# Designing a minibinder against a RadC family protein

The target is a RadC family protein from Enterobacterales, possibly a single domain of it.

Target sequence: LKETTCWVERTIQMVNYRLISLALTRVLYLNNQNQLIAGETLFTGTINRTEVHPREVIKRALYHNAAAVVLAHNHPSGEVTPSKADRLITERLVQALALVDIRVPDHLIIGGSQVFSFAEHGLL

Starting binder sequence: QPPESDVDIEPEAVRRDGRTYNRIRVTLEREGADGRYRNIIIRNLLRRGFRRTSEDIMEREVRQ

Here is the predicted structure of the unmutated complex.
Amino acid sequence: LKETTCWVERTIQMVNYRLISLALTRVLYLNNQNQLIAGETLFTGTINRTEVHPREVIKRALYHNAAAVVLAHNHPSGEVTPSKADRLITERLVQALALVDIRVPDHLIIGGSQVFSFAEHGLL
Amino acid sequence: QPPESDVDIEPEAVRRDGRTYNRIRVTLEREGADGRYRNIIIRNLLRRGFRRTSEDIMEREVRQ
Repeated sequence: LKETTCWVERTIQMVNYRLISLALTRVLYLNNQNQLIAGETLFTGTINRTEVHPREVIKRALYHNAAAVVLAHNHPSGEVTPSKADRLITERLVQALALVDIRVPDHLIIGGSQVFSFAEHGLL
Repeated sequence: QPPESDVDIEPEAVRRDGRTYNRIRVTLEREGADGRYRNIIIRNLLRRGFRRTSEDIMEREVRQ
């Protein structure tokens, strides 16, 4: 039984529980079978902003030999609507990772008990 | 803050014999920062069809 939703939900709960007051970005690294092989918190910020650095994501994904990465970050405000900056960084990461054959199946924004999925909203 | 890139990835259009080929160039971090990570990344790029073309450069052609 495939439970790709299961590891996403567990990651969302962990982010919400531990870092409600801080903005952070967690990257999930998947193999060719969409199994989670590693998860890392790569960026932390102030209560209202996290700066995502594509080069660091790429370095870590290559290090883990990932076939795919899922981004997950929280908005401490609880609002899950993606910002323009969120959309632009996602596009940049998709383009860069594709050059090394790494997929980005989704980007998740977490606010309290709410989750916004780029893929579910057609943004990926 | 100055660029501290471990990995830079650039597509490059190369013309040869009247045709345009796309080449993906990965510029690796200079030795001495995270040399262990560098070697692992080189290995994983080799698995992805890249070849080493210079000390700091890994390249792969995009299939036509």

All structures and binding outcomes here come from computation, and none has been measured.

## Round 1

How does the binder variant p.Ile9Val/p.Arg25Thr/p.Thr27Ala fare against the target, compared with the starting design?

It is predicted to fare far worse, with no reliable bound structure. In the starting binder, strand residue Ile9 rests against the target's hydrophobic Ile58, Leu99 and Val100, while Arg25 and Thr27 make no lasting contact. Lost packing or a disturbed binder sheet could be responsible. The starting design remains the incumbent.

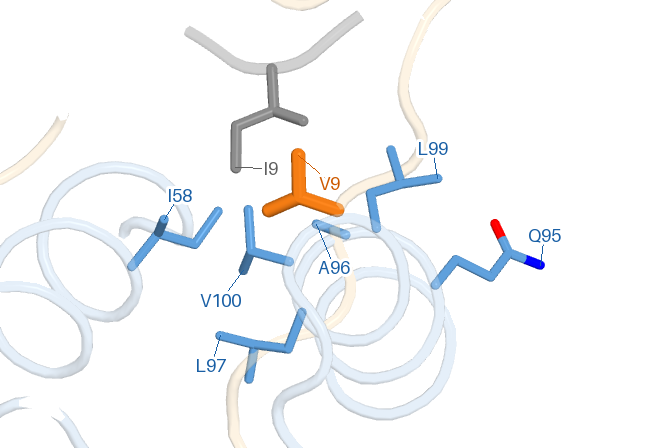
The p.Ile9Val site near target Ile58, Leu99 and Val100, with the variant laid onto the earlier pose (old side chain gray, new one orange, target residues blue). The close-ups each come from a single predicted structure, whose polar contacts are dashed; the text goes by what most predictions agree on, which may be fewer bonds.

## Round 2

Should p.Ile9Val/p.Pro11Ile/p.Ile41Val go into affinity maturation?

Yes; predicted binding improves greatly, and this variant becomes the incumbent. On the binder's first strand, Val9 now meets target Lys59, while Ile11 reaches target Ile58 as well as the Leu99 that proline touched. Helix residue Val41 keeps its predecessor's contacts with target Leu62 and Tyr63. New hydrogen bonds join the backbones of binder Glu4 and Val7 to target Lys59, and binder Asn22 to the target's Leu99 backbone. Isoleucine suits a strand better than proline and may help it settle, though no mutation can be credited alone.

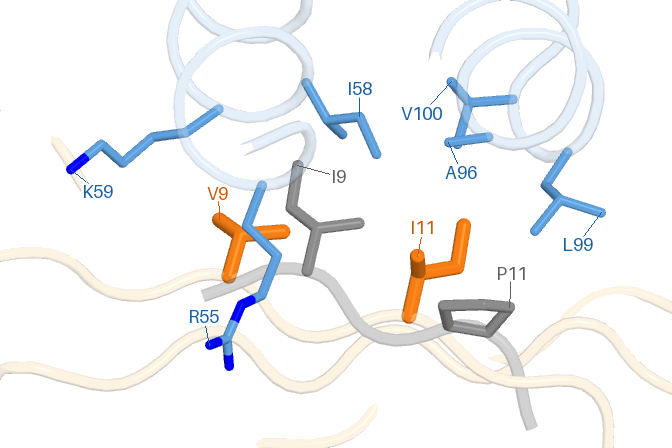
The p.Ile9Val/p.Pro11Ile sites near target Ile58, Lys59 and Leu99, with the old binder laid onto the new pose.

## Round 3

I'm worried p.Glu4Pro/p.Ser5Glu/p.Glu31Pro might wreck binding. Should I be?

Yes, binding is predicted to worsen, so the incumbent stays. All three are binder loop positions, and only Glu4 had a steady contact, a backbone hydrogen bond to target Lys59. That bond disappears, along with the packing of binder Val7 and Tyr37 on the same lysine. A new salt bridge from binder Arg63 to target Asp101 apparently does not make up for the looser hold.

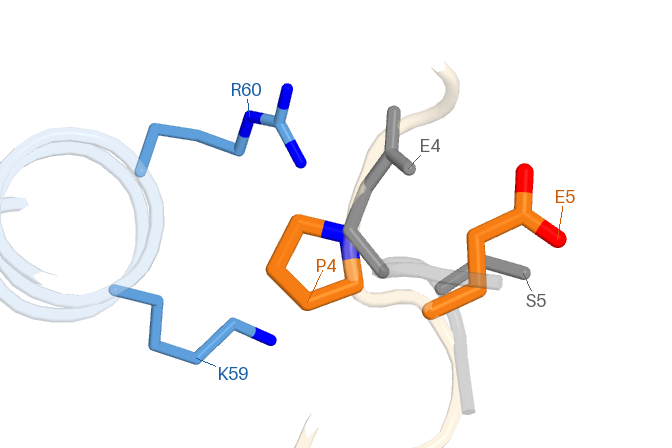
The p.Glu4Pro/p.Ser5Glu sites with target Lys59 and Arg60.

## Round 4

Could you describe how p.Glu4Ser/p.Val9Leu/p.Asn22Phe compares with the incumbent?

Its predicted binding is much poorer. Binder Ser4 bonds to target Arg60 in place of Lys59, while Leu9 still touches that lysine. Binder Phe22 lies against target Val8 and Leu99, but its ring cannot make asparagine's hydrogen bond to the Leu99 backbone. Binder Ile11 also leaves target Leu99 for Ile12, suggesting that the binder has shifted to a less favorable position.

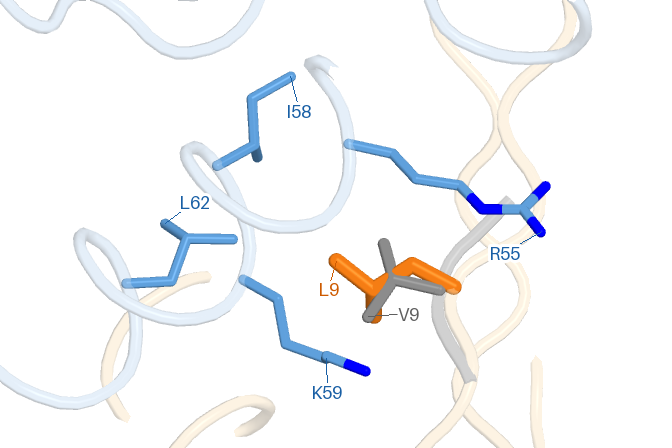
The p.Val9Leu site near target Ile58, Lys59 and Leu62, with the old binder laid onto the new pose.

## Round 5

Is p.Asp17Gly worth taking into affinity maturation?

No; it is predicted to undermine binding severely, and the model cannot place the binder with confidence. Binder Asp17 sits in a loop with no stable target contact, so the contacts offer no explanation. Glycine may make the turn between the first two strands too flexible.

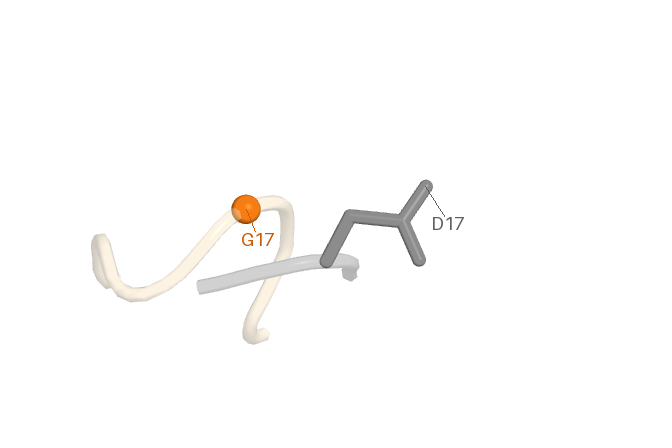
The p.Asp17Gly site, with the variant laid onto the earlier pose and no target residue close enough to draw.

## Round 6

Should I worry that p.Ser5Glu/p.Ile24Trp/p.Arg60Tyr will spoil binding?

Yes, predicted binding falls sharply, and no credible complex emerges. The binder's Arg60, on its fourth strand, formed a salt bridge with target Asp101 and a hydrogen bond to the target's Leu99 backbone. Tyrosine lacks the charge for that bridge. Binder Ile24 only grazed target Val100, but tryptophan may be too bulky there, while Ser5 had no steady contact to lose.

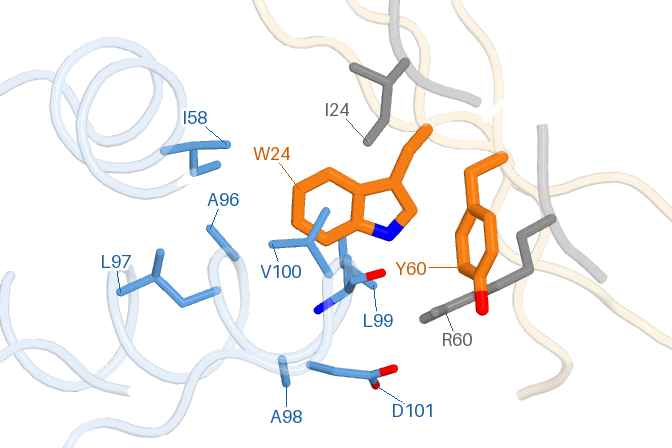
The p.Arg60Tyr/p.Ile24Trp sites near target Leu99, Val100 and Asp101, with the variant laid onto the earlier pose.

## Round 7

How does p.Val41Asp/p.Leu45Val/p.Phe50Trp measure up to the incumbent?

It does far worse in the prediction, yielding no dependable binding arrangement. Binder helix residues Val41 and Leu45 covered target Leu62, with Val41 also touching Tyr63, and the binder's loop residue Phe50 met target Val100. Aspartate is the likeliest problem, because burying a charge against a hydrophobic surface is costly, but it is not tested alone.

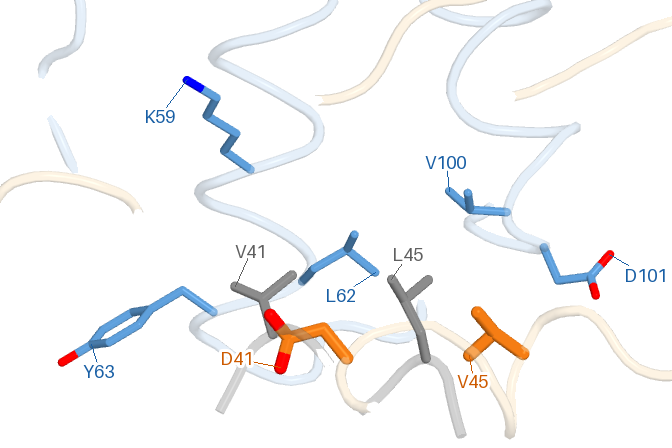
The p.Val41Asp/p.Leu45Val sites with target Leu62, Tyr63 and Val100.

## Round 8

Does p.Thr53Val belong in affinity maturation?

No; it is expected to weaken binding. This position on the binder's third strand has no steady target contact as either threonine or valine. The swap replaces a hydroxyl with a methyl group, and the contacts do not reveal why that matters.

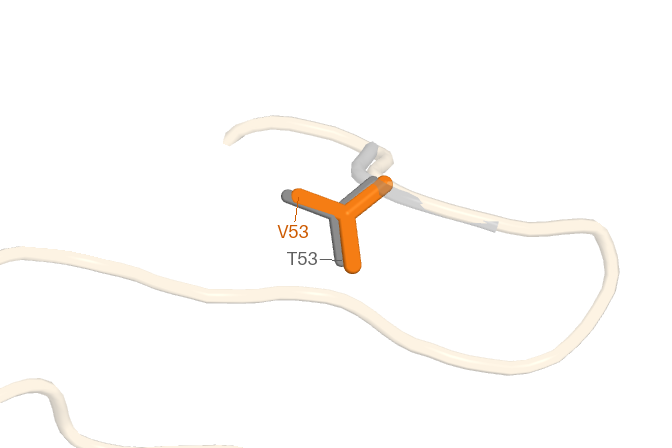
The p.Thr53Val site, with no target residue close enough to draw.

## Round 9

I'm concerned about what p.Val7Thr/p.Thr27Ala/p.Glu29Ala might do to binding. Should I be?

No, it is predicted to enhance binding, and it becomes the incumbent. Binder Thr7 has valine's branched, strand-friendly shape and keeps both the packing and the backbone hydrogen bond with target Lys59. Binder positions 27 and 29 stay clear of the target, so the contacts leave the gain unexplained. Two of round 1's mutations have now appeared in improved designs, which casts suspicion on the third, p.Arg25Thr.

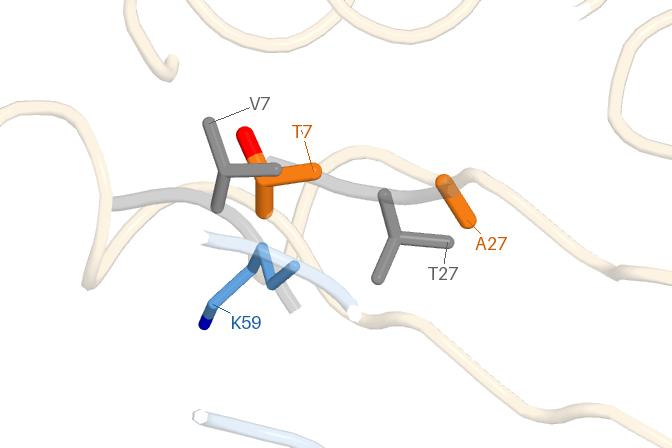
The p.Val7Thr/p.Thr27Ala sites, with target Lys59 drawn.

## Round 10

Could you sum up how p.Asn22Met/p.Tyr37Val/p.Phe50Ile fares against the incumbent?

It is predicted to fare much worse, without a trustworthy bound structure. Methionine cannot reproduce the hydrogen bond from binder Asn22 to the target's Leu99 backbone. Binder helix residue Tyr37 spanned target Lys59, Arg60 and Tyr63, a reach that valine lacks, and binder Phe50 loses the ring that lay on target Val100. Any of these could contribute.

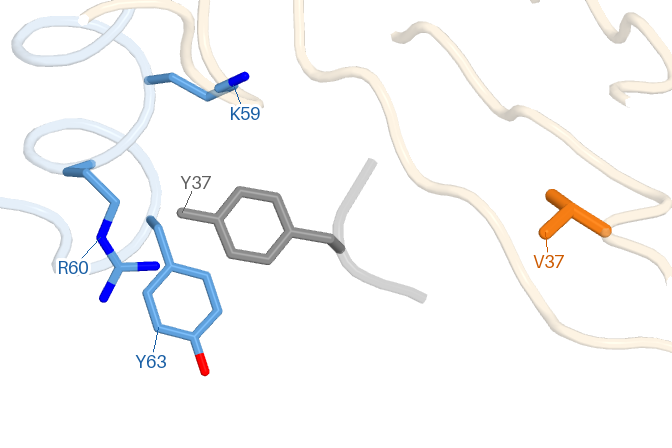
The p.Tyr37Val site near target Lys59, Arg60 and Tyr63, with the variant laid onto the earlier pose.

## Round 11

Should affinity maturation include p.Glu10Ile/p.Arg48Gln/p.Phe50Ser?

No; modelled binding drops steeply, and the binder finds no convincing position. Its helix residue Arg48 lay along target Leu62 and Ile102 while hydrogen bonding to Asn65 and the backbones of Ala66 and Val100. Glutamine is probably too short, with too few donors, to do all this. Serine also removes binder Phe50's hydrophobic cover for target Val100, whereas binder Glu10 only brushed target Arg55.

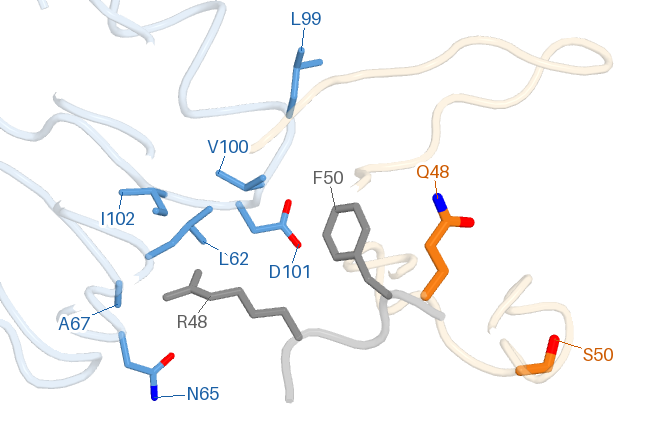
The p.Arg48Gln/p.Phe50Ser sites near target Leu62, Asn65, Val100 and Ile102, with the variant laid onto the earlier pose.

## Round 12

Am I right to be nervous about p.Thr7Asp/p.Asn44Gln/p.Arg48Tyr?

Yes, binding is predicted to be far weaker, and no reliable complex forms in the model. Binder Asn44 hydrogen bonded to the backbones of target Leu62 and Tyr63, at the end of a helix, and the longer glutamine may overshoot them. Tyrosine cannot supply binder Arg48's several hydrogen bonds. Aspartate, a poor strand former, may also unsettle binder position 7 beside target Lys59.

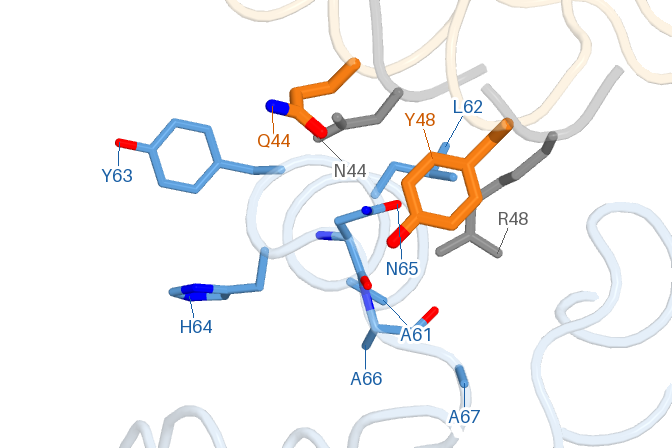
The p.Arg48Tyr/p.Asn44Gln sites near target Leu62, Tyr63, Asn65 and Ala66, with the variant laid onto the earlier pose.

## Round 13

How does p.Leu45Phe compare with the incumbent?

Far worse, according to the prediction. Binder Phe45 keeps leucine's contact with target Leu62 and adds Val100, and binder Ile11 gains both contacts too. However, binder Arg48 no longer lies against target Leu62 and Ile102. Since this is a single mutation, the larger ring is the likely cause, perhaps by crowding the arginine. Extra hydrophobic contact need not mean a better fit.

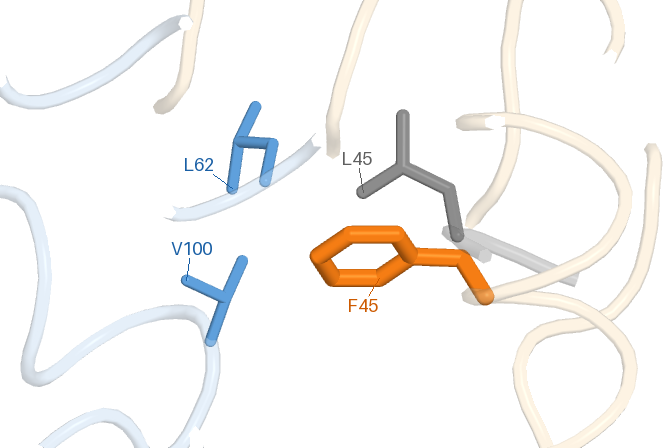
The p.Leu45Phe site with target Leu62 and Val100.

## Round 14

Would you put p.Glu4Leu/p.Thr7Glu/p.Phe50Met into affinity maturation?

No; it is predicted to damage binding badly. Binder Leu4 gives up the backbone hydrogen bond to target Lys59 and only skims Glu56. Binder Glu7 keeps its own backbone bond but stops packing on the lysine, as does binder Tyr37. Binder Met50 hardly reaches target Val100, and binder Arg48 slips off target Leu62. Both ends of the interface appear to loosen, although binder Ile11 picks up target Ile58.

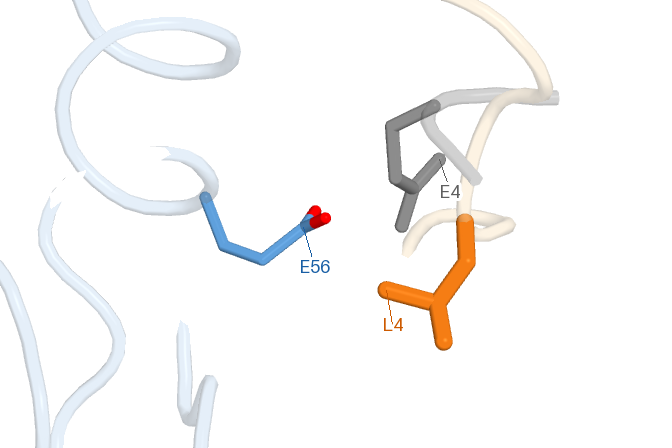
The p.Glu4Leu site near target Glu56, with the old binder laid onto the new pose.

## Round 15

I'm worried p.Glu4Tyr/p.Ile11Trp/p.Arg48Ile could harm binding. Should I be?

Yes, a large loss is predicted, with the binder's placement left uncertain. Isoleucine has no side-chain donors to replace binder Arg48's bonds to target Asn65, Ala66 and Val100. Tryptophan adds considerable bulk where binder Ile11 met target Leu99, and tyrosine removes binder Glu4's charge near target Lys59. Every Arg48 replacement has fared badly, though always alongside other mutations.

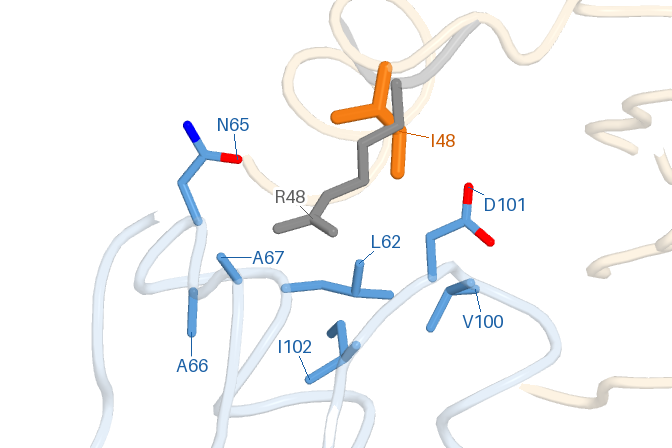
The p.Arg48Ile site near target Leu62, Asn65, Ala66 and Val100, with the variant laid onto the earlier pose.

## Round 16

How does p.Pro3Asn fare next to the incumbent?

It is predicted to fare better and takes over as the incumbent. Neither residue at this binder loop position holds a steady target contact, but the neighboring Glu4 now packs against target Lys59. Removing proline's rigid ring may let the binder's tail lie closer to the target.

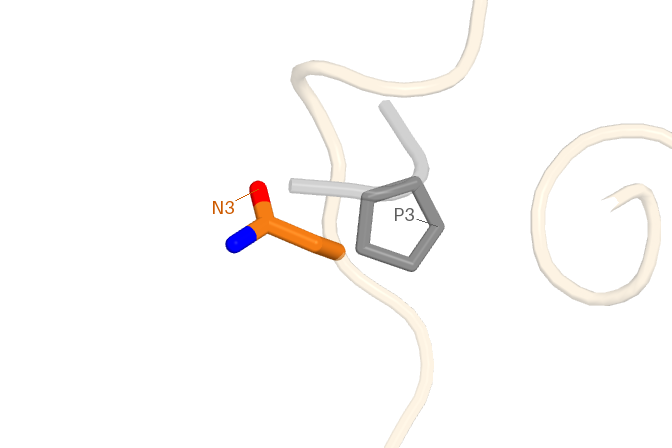
The p.Pro3Asn site, with no target residue near enough to draw.

## Round 17

Should p.Glu4Pro/p.Ser5Glu/p.Phe50Trp go into affinity maturation?

It is optional; predicted binding is about the same, and the incumbent stays. Binder Pro4 loses glutamate's salt bridge with target Arg60 but keeps the backbone bond to Lys59, which it lacked in round 3. Position 5 of the binder still only grazes that lysine. Binder Trp50 covers target Val100 as phenylalanine did, suggesting that either ring serves. The binder's own Arg60 loses its bond to the target's Leu99 backbone, with no evident net cost.

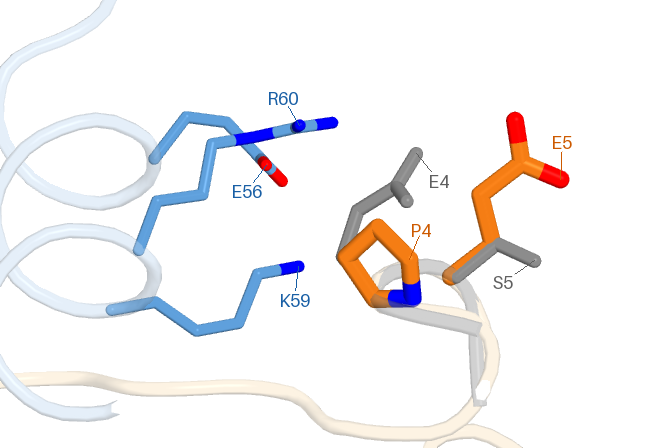
The p.Glu4Pro/p.Ser5Glu sites with target Glu56, Lys59 and Arg60.

## Round 18

Is there reason to fear for binding with p.Ser5Tyr/p.Ile11Leu/p.Tyr37Phe?

Yes, it is predicted to worsen greatly, with no dependable bound structure. Binder Tyr37, which lay against target Lys59 and Tyr63, loses only its hydroxyl, and binder Ile11 changes only its branching beside target Leu99. Binder Ser5, at the fringe of target Lys59, becomes much larger. Exact shape may matter here, but the earlier contacts identify no culprit.

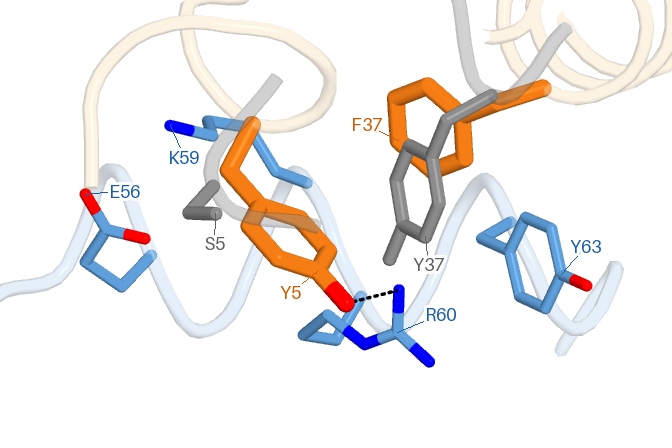
The p.Tyr37Phe/p.Ser5Tyr sites near target Glu56, Lys59, Arg60 and Tyr63.

## Round 19

Could you describe how p.Glu4Asp/p.Glu10Asp/p.Leu45Val fares against the incumbent?

The two are predicted to bind about equally, so the incumbent stays. Binder Asp4 keeps the backbone bond to target Lys59 and the salt bridge with target Arg60, but approaches the like-charged Glu56. Binder Asp10 gains a salt bridge with target Arg55, and binder Tyr37 adds hydrogen bonds to target Arg60 and the Lys59 backbone. Binder Val45 still touches target Leu62. Gains and costs may cancel. With p.Leu45Val tolerated here and p.Phe50Trp in round 17, p.Val41Asp looks more likely to explain round 7.

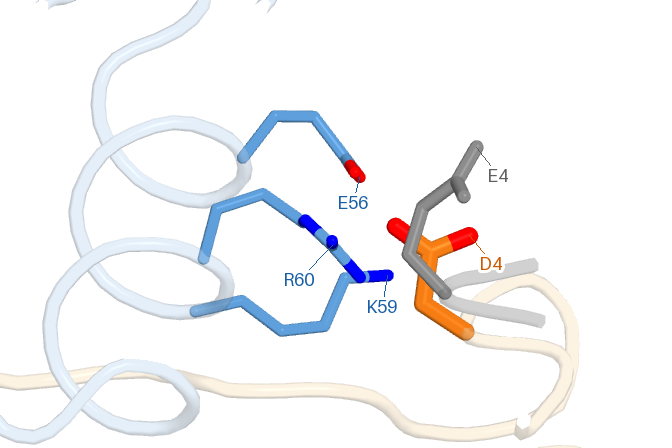
The p.Glu4Asp site with target Glu56, Lys59 and Arg60.

## The best design and what the target favors

The best design comes from round 16 and carries p.Pro3Asn/p.Val7Thr/p.Ile9Val/p.Pro11Ile/p.Thr27Ala/p.Glu29Ala/p.Ile41Val. It is predicted to bind far better than the starting design, through a confidently modelled interface.

Final binder sequence: QPNESDTDVEIEAVRRDGRTYNRIRVALAREGADGRYRNIVIRNLLRRGFRRTSEDIMEREVRQ

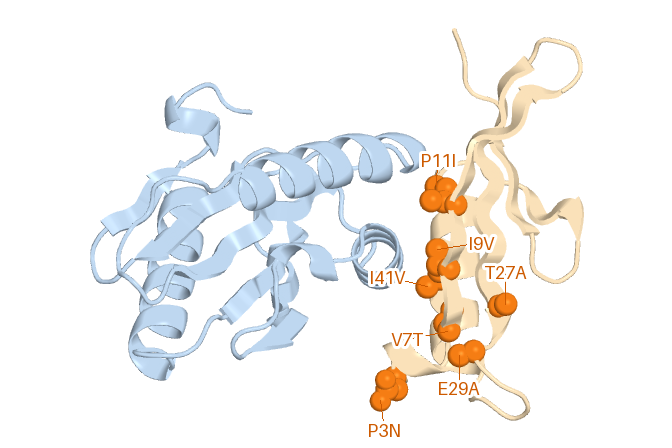
The whole final complex, with the target pale blue, the binder pale orange and the side chains that differ from the start as orange spheres.

The predictions favor covering the target's Leu62, Tyr63, Leu99 and Val100 with well-fitted hydrophobic side chains. On the binder, that means isoleucine at 11 and 40, valine at 41, leucine or valine at 45, tyrosine at 37 and an aromatic ring at 50. Around target Lys59, they favor backbone hydrogen bonds from binder positions 4 and 7, with compact Thr7 and Val9 alongside. An acid at binder position 4 can pair with target Arg60 but appears dispensable.

They also favor keeping the binder's polar anchors: Asn22 and Asn44 for the target's backbone, Arg48 for the loop around target Asn65, and Arg60 for target Asp101. Because these were only ever changed in combination, their individual importance is inferred.

The predictions argue against a bulky ring at binder position 45 and, less directly, against a charge at 41 or a nonaromatic residue at 50. They also favor retaining binder Asp17 and Thr53, where single mutations lower predicted binding even though neither residue steadily touches the target.